# Antibody variants against the Tc3 transposase

The target is the transposable element Tc3 transposase from Formicidae.

Target sequence: MVEQNPQFFHTVCFSDEATFKSNGCVDRHNMHYWSRENPHWMRQIDNQRVWSINVWCGILNGHIIGPHFFDGTLNGATYYNFHENHLSLLLEDVDLHTRGQMWFQQDGAPAHSTRALQILLNQKYPHRWIGRNGPVAWPADLTPLDYFLWGYVKSIVYSEPPTTRDNMIVRITEVLENISSEVLRRAVDHLTHRIHLCRRFQGQNFEYLF

Starting Fv, with heavy chain (HC) and light chain (LC) each numbered sequentially: VH: QVQLQESGPGLVKPSETLSLTCTVSGFSVSFQQLHWVRQAPGKGLEWLGVIFDPELTLYNTPFTSRLTISVDTSKNQFSLKLSSVTAADTAVYYCARKGVLNSDHWGQGTLVTVSS VL: EIVLTQSPDFQSVTPKEKVTITCRASQSVRNLVHWYQQKPDQSPKLLIKHATKLDSGIPSRFSGSGSGTDFTLTINSLEAEDAATYYCQQDDYSPYTFGQGTKLEIK

Every structure and binding outcome here comes from prediction rather than measurement.

## The CDR1 loops

The first variant pairs HC F31Y with LC N31R and comes out ahead in the prediction, becoming the working design. The HC ring moves from target G151 and Y152 to S155. LC N31 only grazes target N178, whereas the longer, positive arginine forms a salt bridge with E177. LC H50 gains a hydrogen bond to target N178, although HC S30 and E55 lose theirs. Either swap could account for the gain.

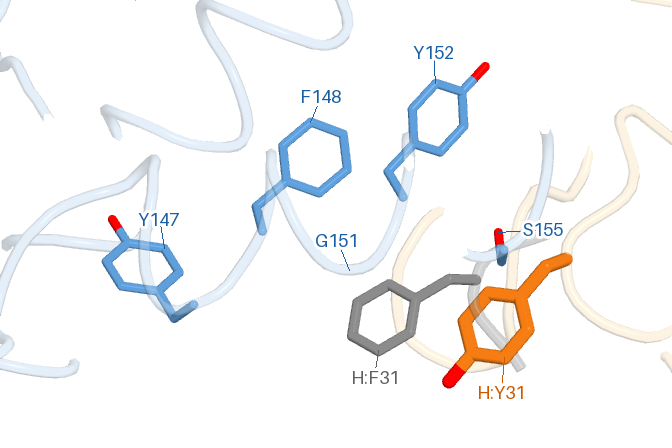
HC F31Y near target G151, Y152 and S155, with the old side chain in gray, the new in orange and target residues in blue. Only one of the repeated predictions is pictured each time, with dashes for its possible hydrogen bonds; some don't hold up in repeat predictions, and the text doesn't count them.

## LC CDR3 and HC CDR2

Combining HC F52Y with LC V33L, D91N and D92E is predicted to be tolerated, with no clear gain, so the working design stays. HC Y52 adds target Y152 to its contact with V183. LC N91 loses the backbone hydrogen bond to target S180, and LC E92 holds S181 but releases S180 and E182. These changes may offset each other, while LC position 33 makes no lasting contact.

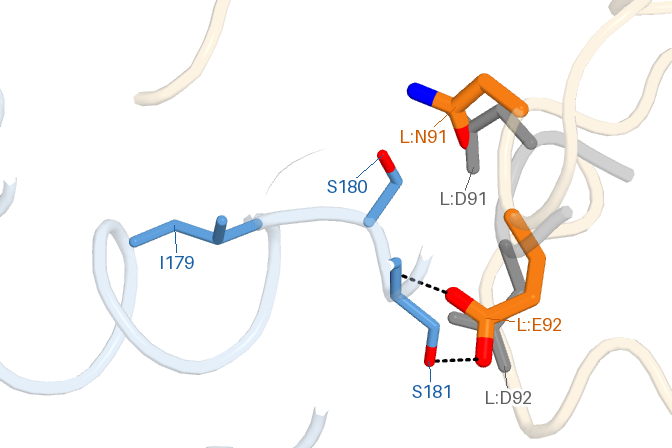
LC D91N and D92E beside target I179, S180 and S181.

Predicted affinity falls sharply with HC L58E and L101H plus LC H50S and D92L. No reliable complex emerges, so only the old contacts offer clues. HC L101 lies against a patch that includes target I156, V157 and V175, where polar histidine may fit poorly. Conversely, leucine at LC 92 brings a nonpolar side chain into the hydrogen-bond network around target S181.

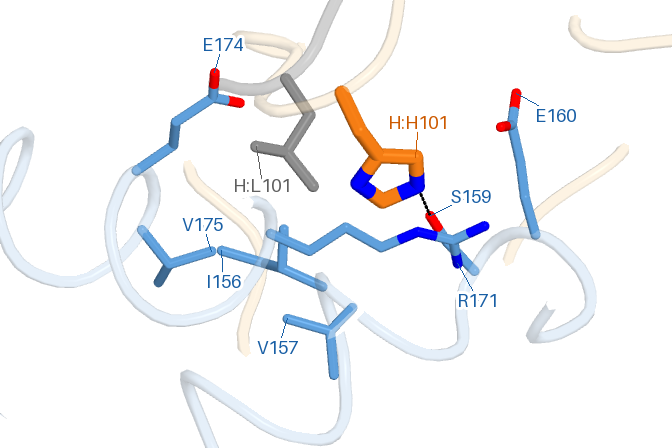
HC L101H among target I156, V157, R171, E174 and V175.

On their own, LC D91N and D92E are predicted to be severely damaging. The original aspartates bond to target S180–E182, largely through their backbones, and the variant cannot be placed with confidence. Since the same pair is tolerated alongside HC F52Y and LC V33L, one or both of those swaps may compensate for it.

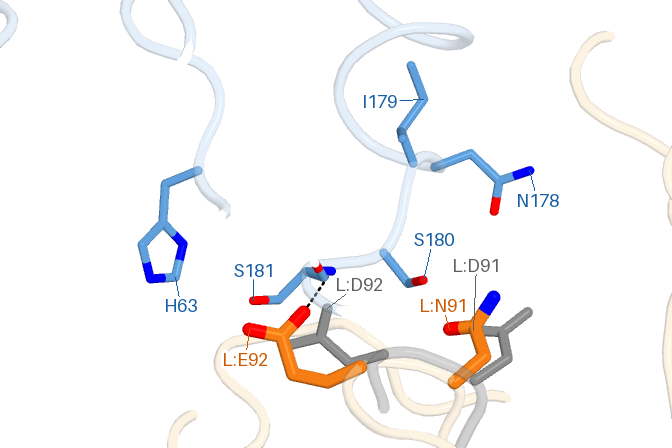
LC D91N and D92E with target H63, N178, I179, S180 and S181.

A variant carrying HC F52E and L56A with LC R31S and Y93H comes out far behind in the prediction. Its binding mode is unresolved. The swaps put a charge where HC F52 meets hydrophobic target V183, shorten the leucine against target R186, remove the arginine paired with target E177 and alter the ring on target S181. Any of these could contribute.

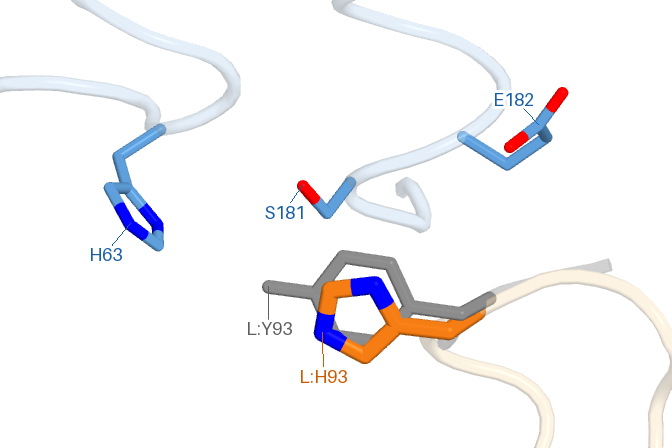
LC Y93H near target H63, S181 and E182.

Together, HC F52W and L58Y and LC D92S and Y96L are expected to reduce affinity greatly. No dependable structure results. Larger HC rings might crowd target E182, V183 and R186, while leucine at LC 96 lacks the hydroxyl that lets tyrosine bond to target S180.

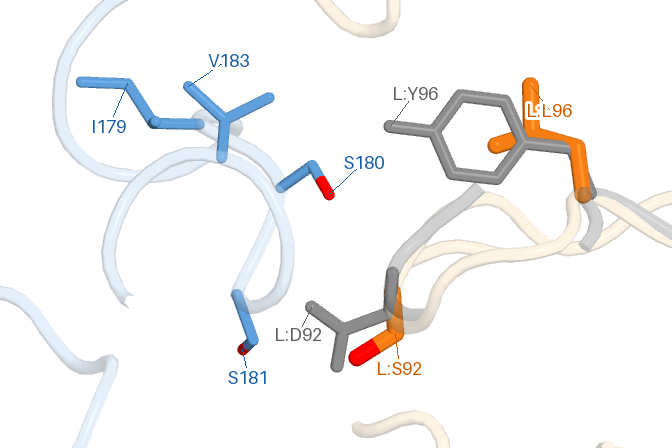
LC D92S and Y96L, laid onto the working design's pose, near target I179, S180, S181 and V183.

## HC CDR3 and the target helices

With HC V100Y and LC H50N, K53N and Y96T, predicted affinity falls steeply, and the antibody's placement is uncertain. Compact HC V100 rests on target I156 and V175, where tyrosine may be too bulky. The LC swaps remove the charge that pairs with target E174 and replace the side chains bonded to target N178 and S180.

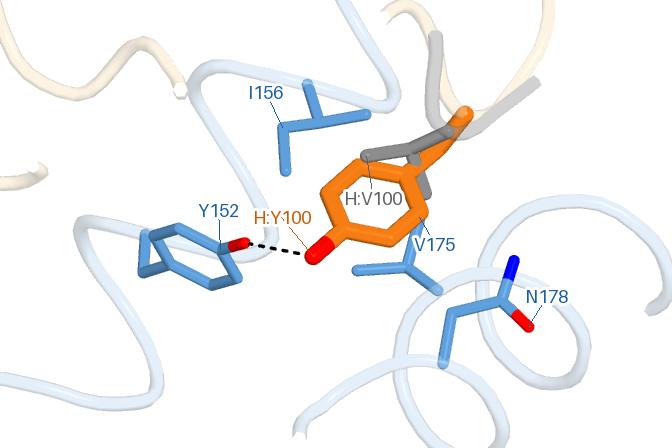
HC V100Y beside target Y152, I156, V175 and N178.

HC F52H and L101Y, joined by LC D92I and Y93F, leave the variant far behind in the prediction. Its new contacts cannot be established. A rigid tyrosine may not follow the surface that HC L101 covers between target I156 and V175, and branched isoleucine may disturb the bonding of LC 92 to target S180–E182.

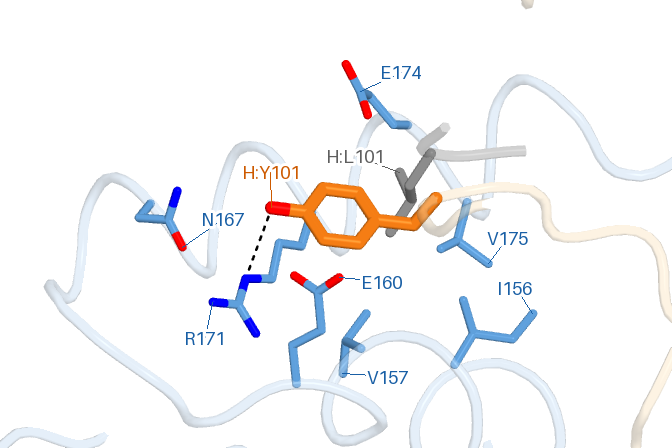
HC L101Y among target I156, V157, R171, E174 and V175.

## HC CDR2 and the interface margins

The set of HC F52Y and N102D with LC K31 in place of arginine (R31K) and V33L is predicted to be advantageous and becomes the working design. HC Y52 again reaches target Y152 as well as V183. HC Y31 now also covers target G151 and Y152, and HC E55 regains its hydrogen bond to target H190. LC K31 gives up the salt bridge to target E177, and neither HC D102 nor LC L33 makes a lasting contact. Better aromatic packing is a plausible cause, though no swap is isolated.

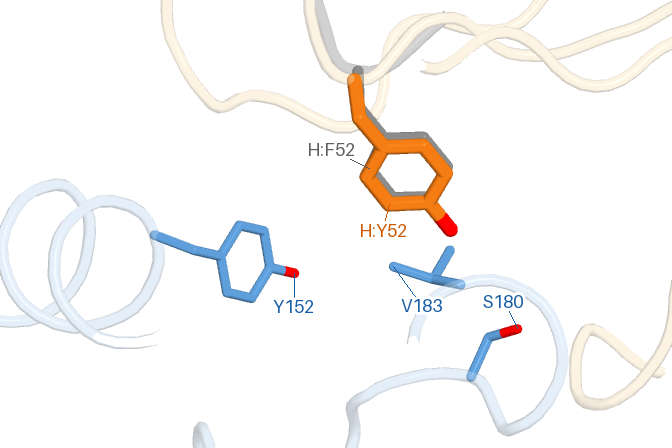
HC F52Y beside target Y152, S180 and V183.

Swapping in HC L56Y and L101V is expected to reduce affinity substantially, and no trustworthy complex is obtained. HC L56 lies against target F148 and R186, where tyrosine may lack room. Valine keeps HC 101 hydrophobic but may be too short to span target I156, R171, E174 and V175.

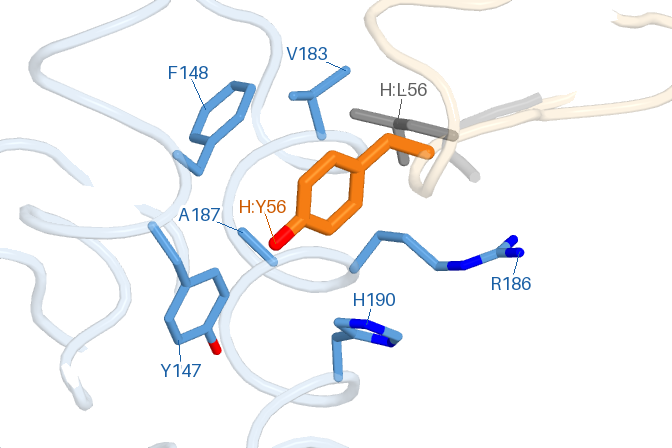
HC L56Y near target F148, V183, R186 and H190.

The variant with HC K98W and LC D91H comes out behind in the prediction. Neither residue at HC 98 engages the target steadily, and in this background both aspartate and histidine at LC 91 merely brush target S180. HC Y31 loses contact with target G151, but the contacts at the swapped sites do not explain the decline.

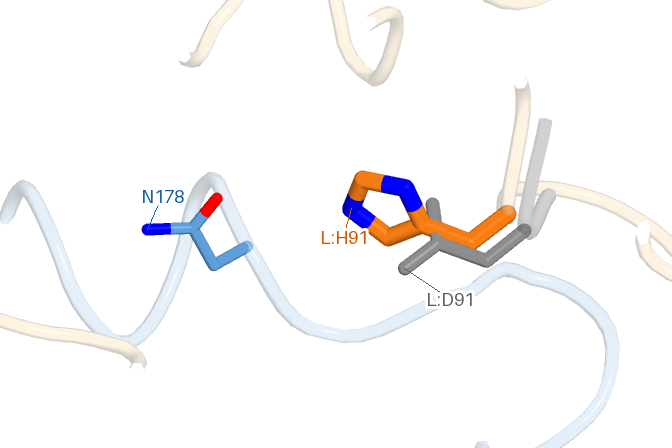
LC D91H near target N178.

Predicted affinity rises with HC D53N and LC K31R, L33V and A51G, and all are carried into the working design. HC N53 newly skims target F148. None of the swapped LC residues makes a persistent contact, so the restored arginine does not recover its salt bridge. Elsewhere, HC L101 regains target V157 and LC R30 bonds to the backbone of target E177. The benefit may be indirect, perhaps through loop shape.

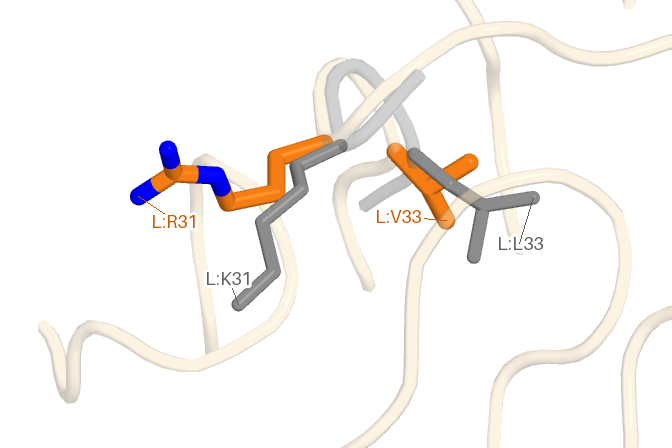
LC K31R and L33V, with no target residue close enough to be drawn.

## The CDR3 loops and their neighbours

Introducing HC V100M with LC L32Y, Y93L and Y96L is predicted to be highly damaging, leaving no convincing arrangement of the partners. Larger side chains may crowd the sites where HC V100 meets target I156 and V175 and LC L32 meets target N178. The leucines also remove the ring against target S181 and the hydroxyl bonded to target S180.

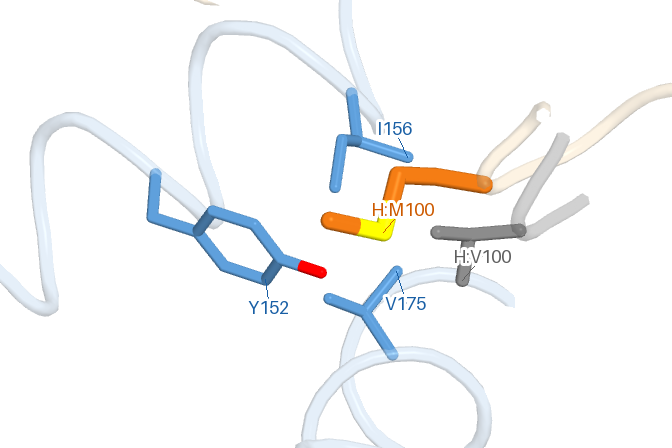
HC V100M, superimposed on the working design's pose, near target Y152, I156 and V175.

For HC Y31V and L101I with LC D92E and Y93S, predicted affinity falls a long way. HC V31 keeps target S155, adding a backbone hydrogen bond, but leaves G151 and Y152. HC I101 loses target V157 and V175, suggesting that branching matters as well as hydrophobicity. LC E92 drops the bond to target S180, and LC S93 no longer rests on S181. HC D102 also comes near target E160, where like charges may repel.

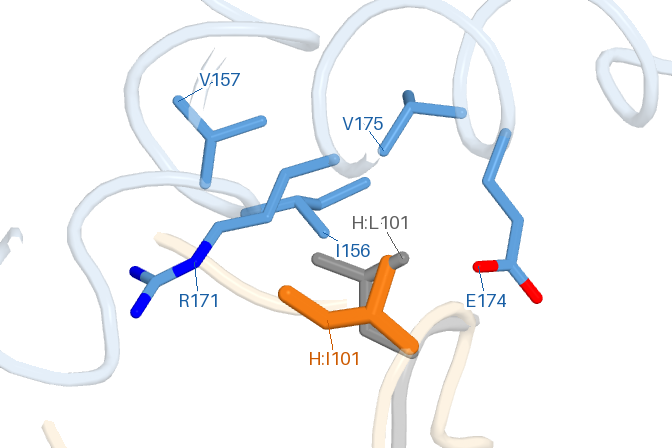
HC L101I among target I156, V157, R171, E174 and V175.

A combination of HC E55S and V100I with LC L32E and Y96L comes out far behind in the prediction. Its geometry is uncertain. Serine cannot keep the salt bridge that HC E55 now makes with target R194, nor leucine the bond from LC Y96 to target S180. The other swaps add bulk beside target I156 and V175 and a charge against target N178.

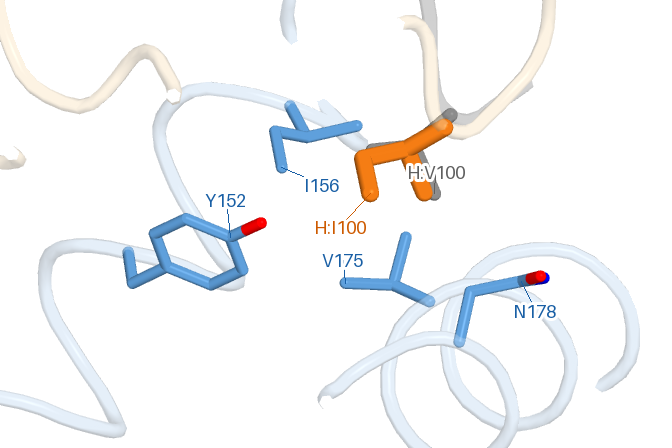
HC V100I beside target Y152, I156, V175 and N178.

The LC swaps R30H, K53L, Y93N and S94M are expected to reduce affinity sharply. The antibody shifts on the target. LC H30 loses arginine's hydrogen bonds to target E177, I179 and S181, probably for lack of reach, and neutral LC L53 cannot pair with target E174. LC N93 leaves target S181, while LC M94 still touches E182 but loses its backbone bond.

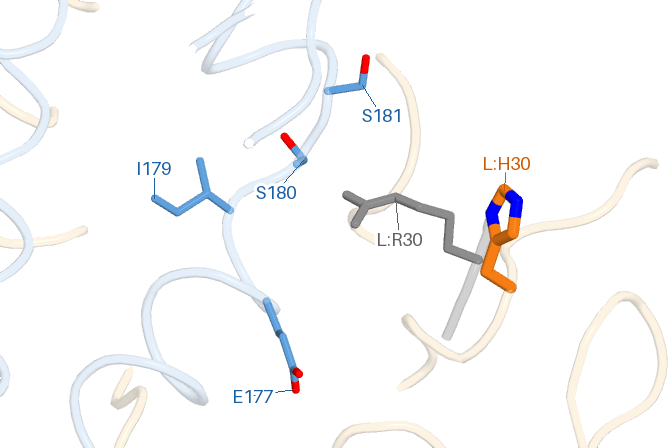
LC R30H near target E177, I179, S180 and S181.

HC L101P together with LC K53H, D91N and S94Y is predicted to be very damaging, and no credible complex is available. Proline removes leucine's reach across the hydrophobic patch and may distort HC CDR3. The LC swaps could also weaken the links to target E174, S180 and E182.

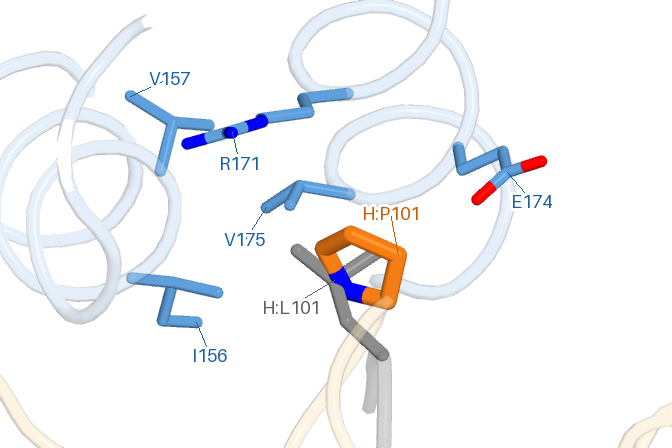
HC L101P among target I156, V157, R171, E174 and V175.

## The interface as a whole

The best design carries HC F31Y, F52Y, D53N and N102D with LC N31R and A51G. It comes out far ahead of the start in the prediction, with a confidently modelled interface.

Final sequences: VH: QVQLQESGPGLVKPSETLSLTCTVSGFSVSYQQLHWVRQAPGKGLEWLGVIYNPELTLYNTPFTSRLTISVDTSKNQFSLKLSSVTAADTAVYYCARKGVLDSDHWGQGTLVTVSS VL: EIVLTQSPDFQSVTPKEKVTITCRASQSVRRLVHWYQQKPDQSPKLLIKHGTKLDSGIPSRFSGSGSGTDFTLTINSLEAEDAATYYCQQDDYSPYTFGQGTKLEIK

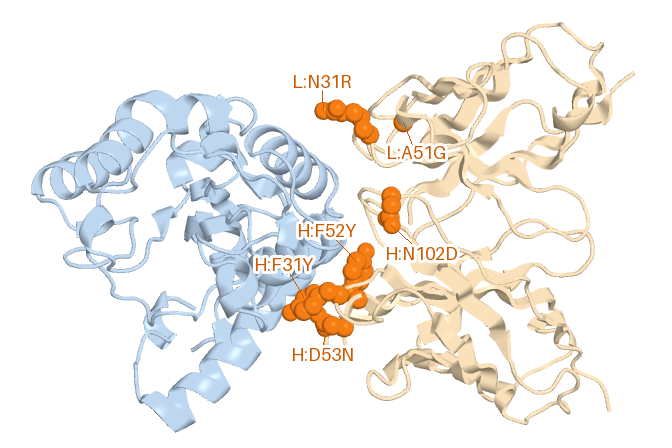
The final complex, with the target pale blue, the binder pale orange and side chains that differ from the start as orange spheres.

The predictions favor closely fitted hydrophobic side chains on the target helices: valine at HC 100 and leucine at HC 101 for the I156, V157 and V175 patch, tyrosines at HC 31 and 52 around target Y152, and leucines at HC 56 and 58 beside target R186. HC Q33 adds a hydrogen bond to target Y152.

Along target E177–E182, they favor hydrogen bonding from LC R30, H50, D91, D92, S94 and Y96, supported by packing from LC L32 and Y93. Much of this involves backbone atoms, so loop shape probably matters alongside chemistry. LC K53 and HC E55 supply complementary charges for target E174 and R194, whereas a salt bridge to target E177 appears dispensable.

They disfavor combinations that resize or reshape HC 100 or 101, replace LC Y93 or Y96, or strip the charged side chains at LC 30 and 53. Even conservative swaps at LC 91 and 92 depend on their background. Because every variant changes several residues, these preferences are firmer for the combinations than for any single position.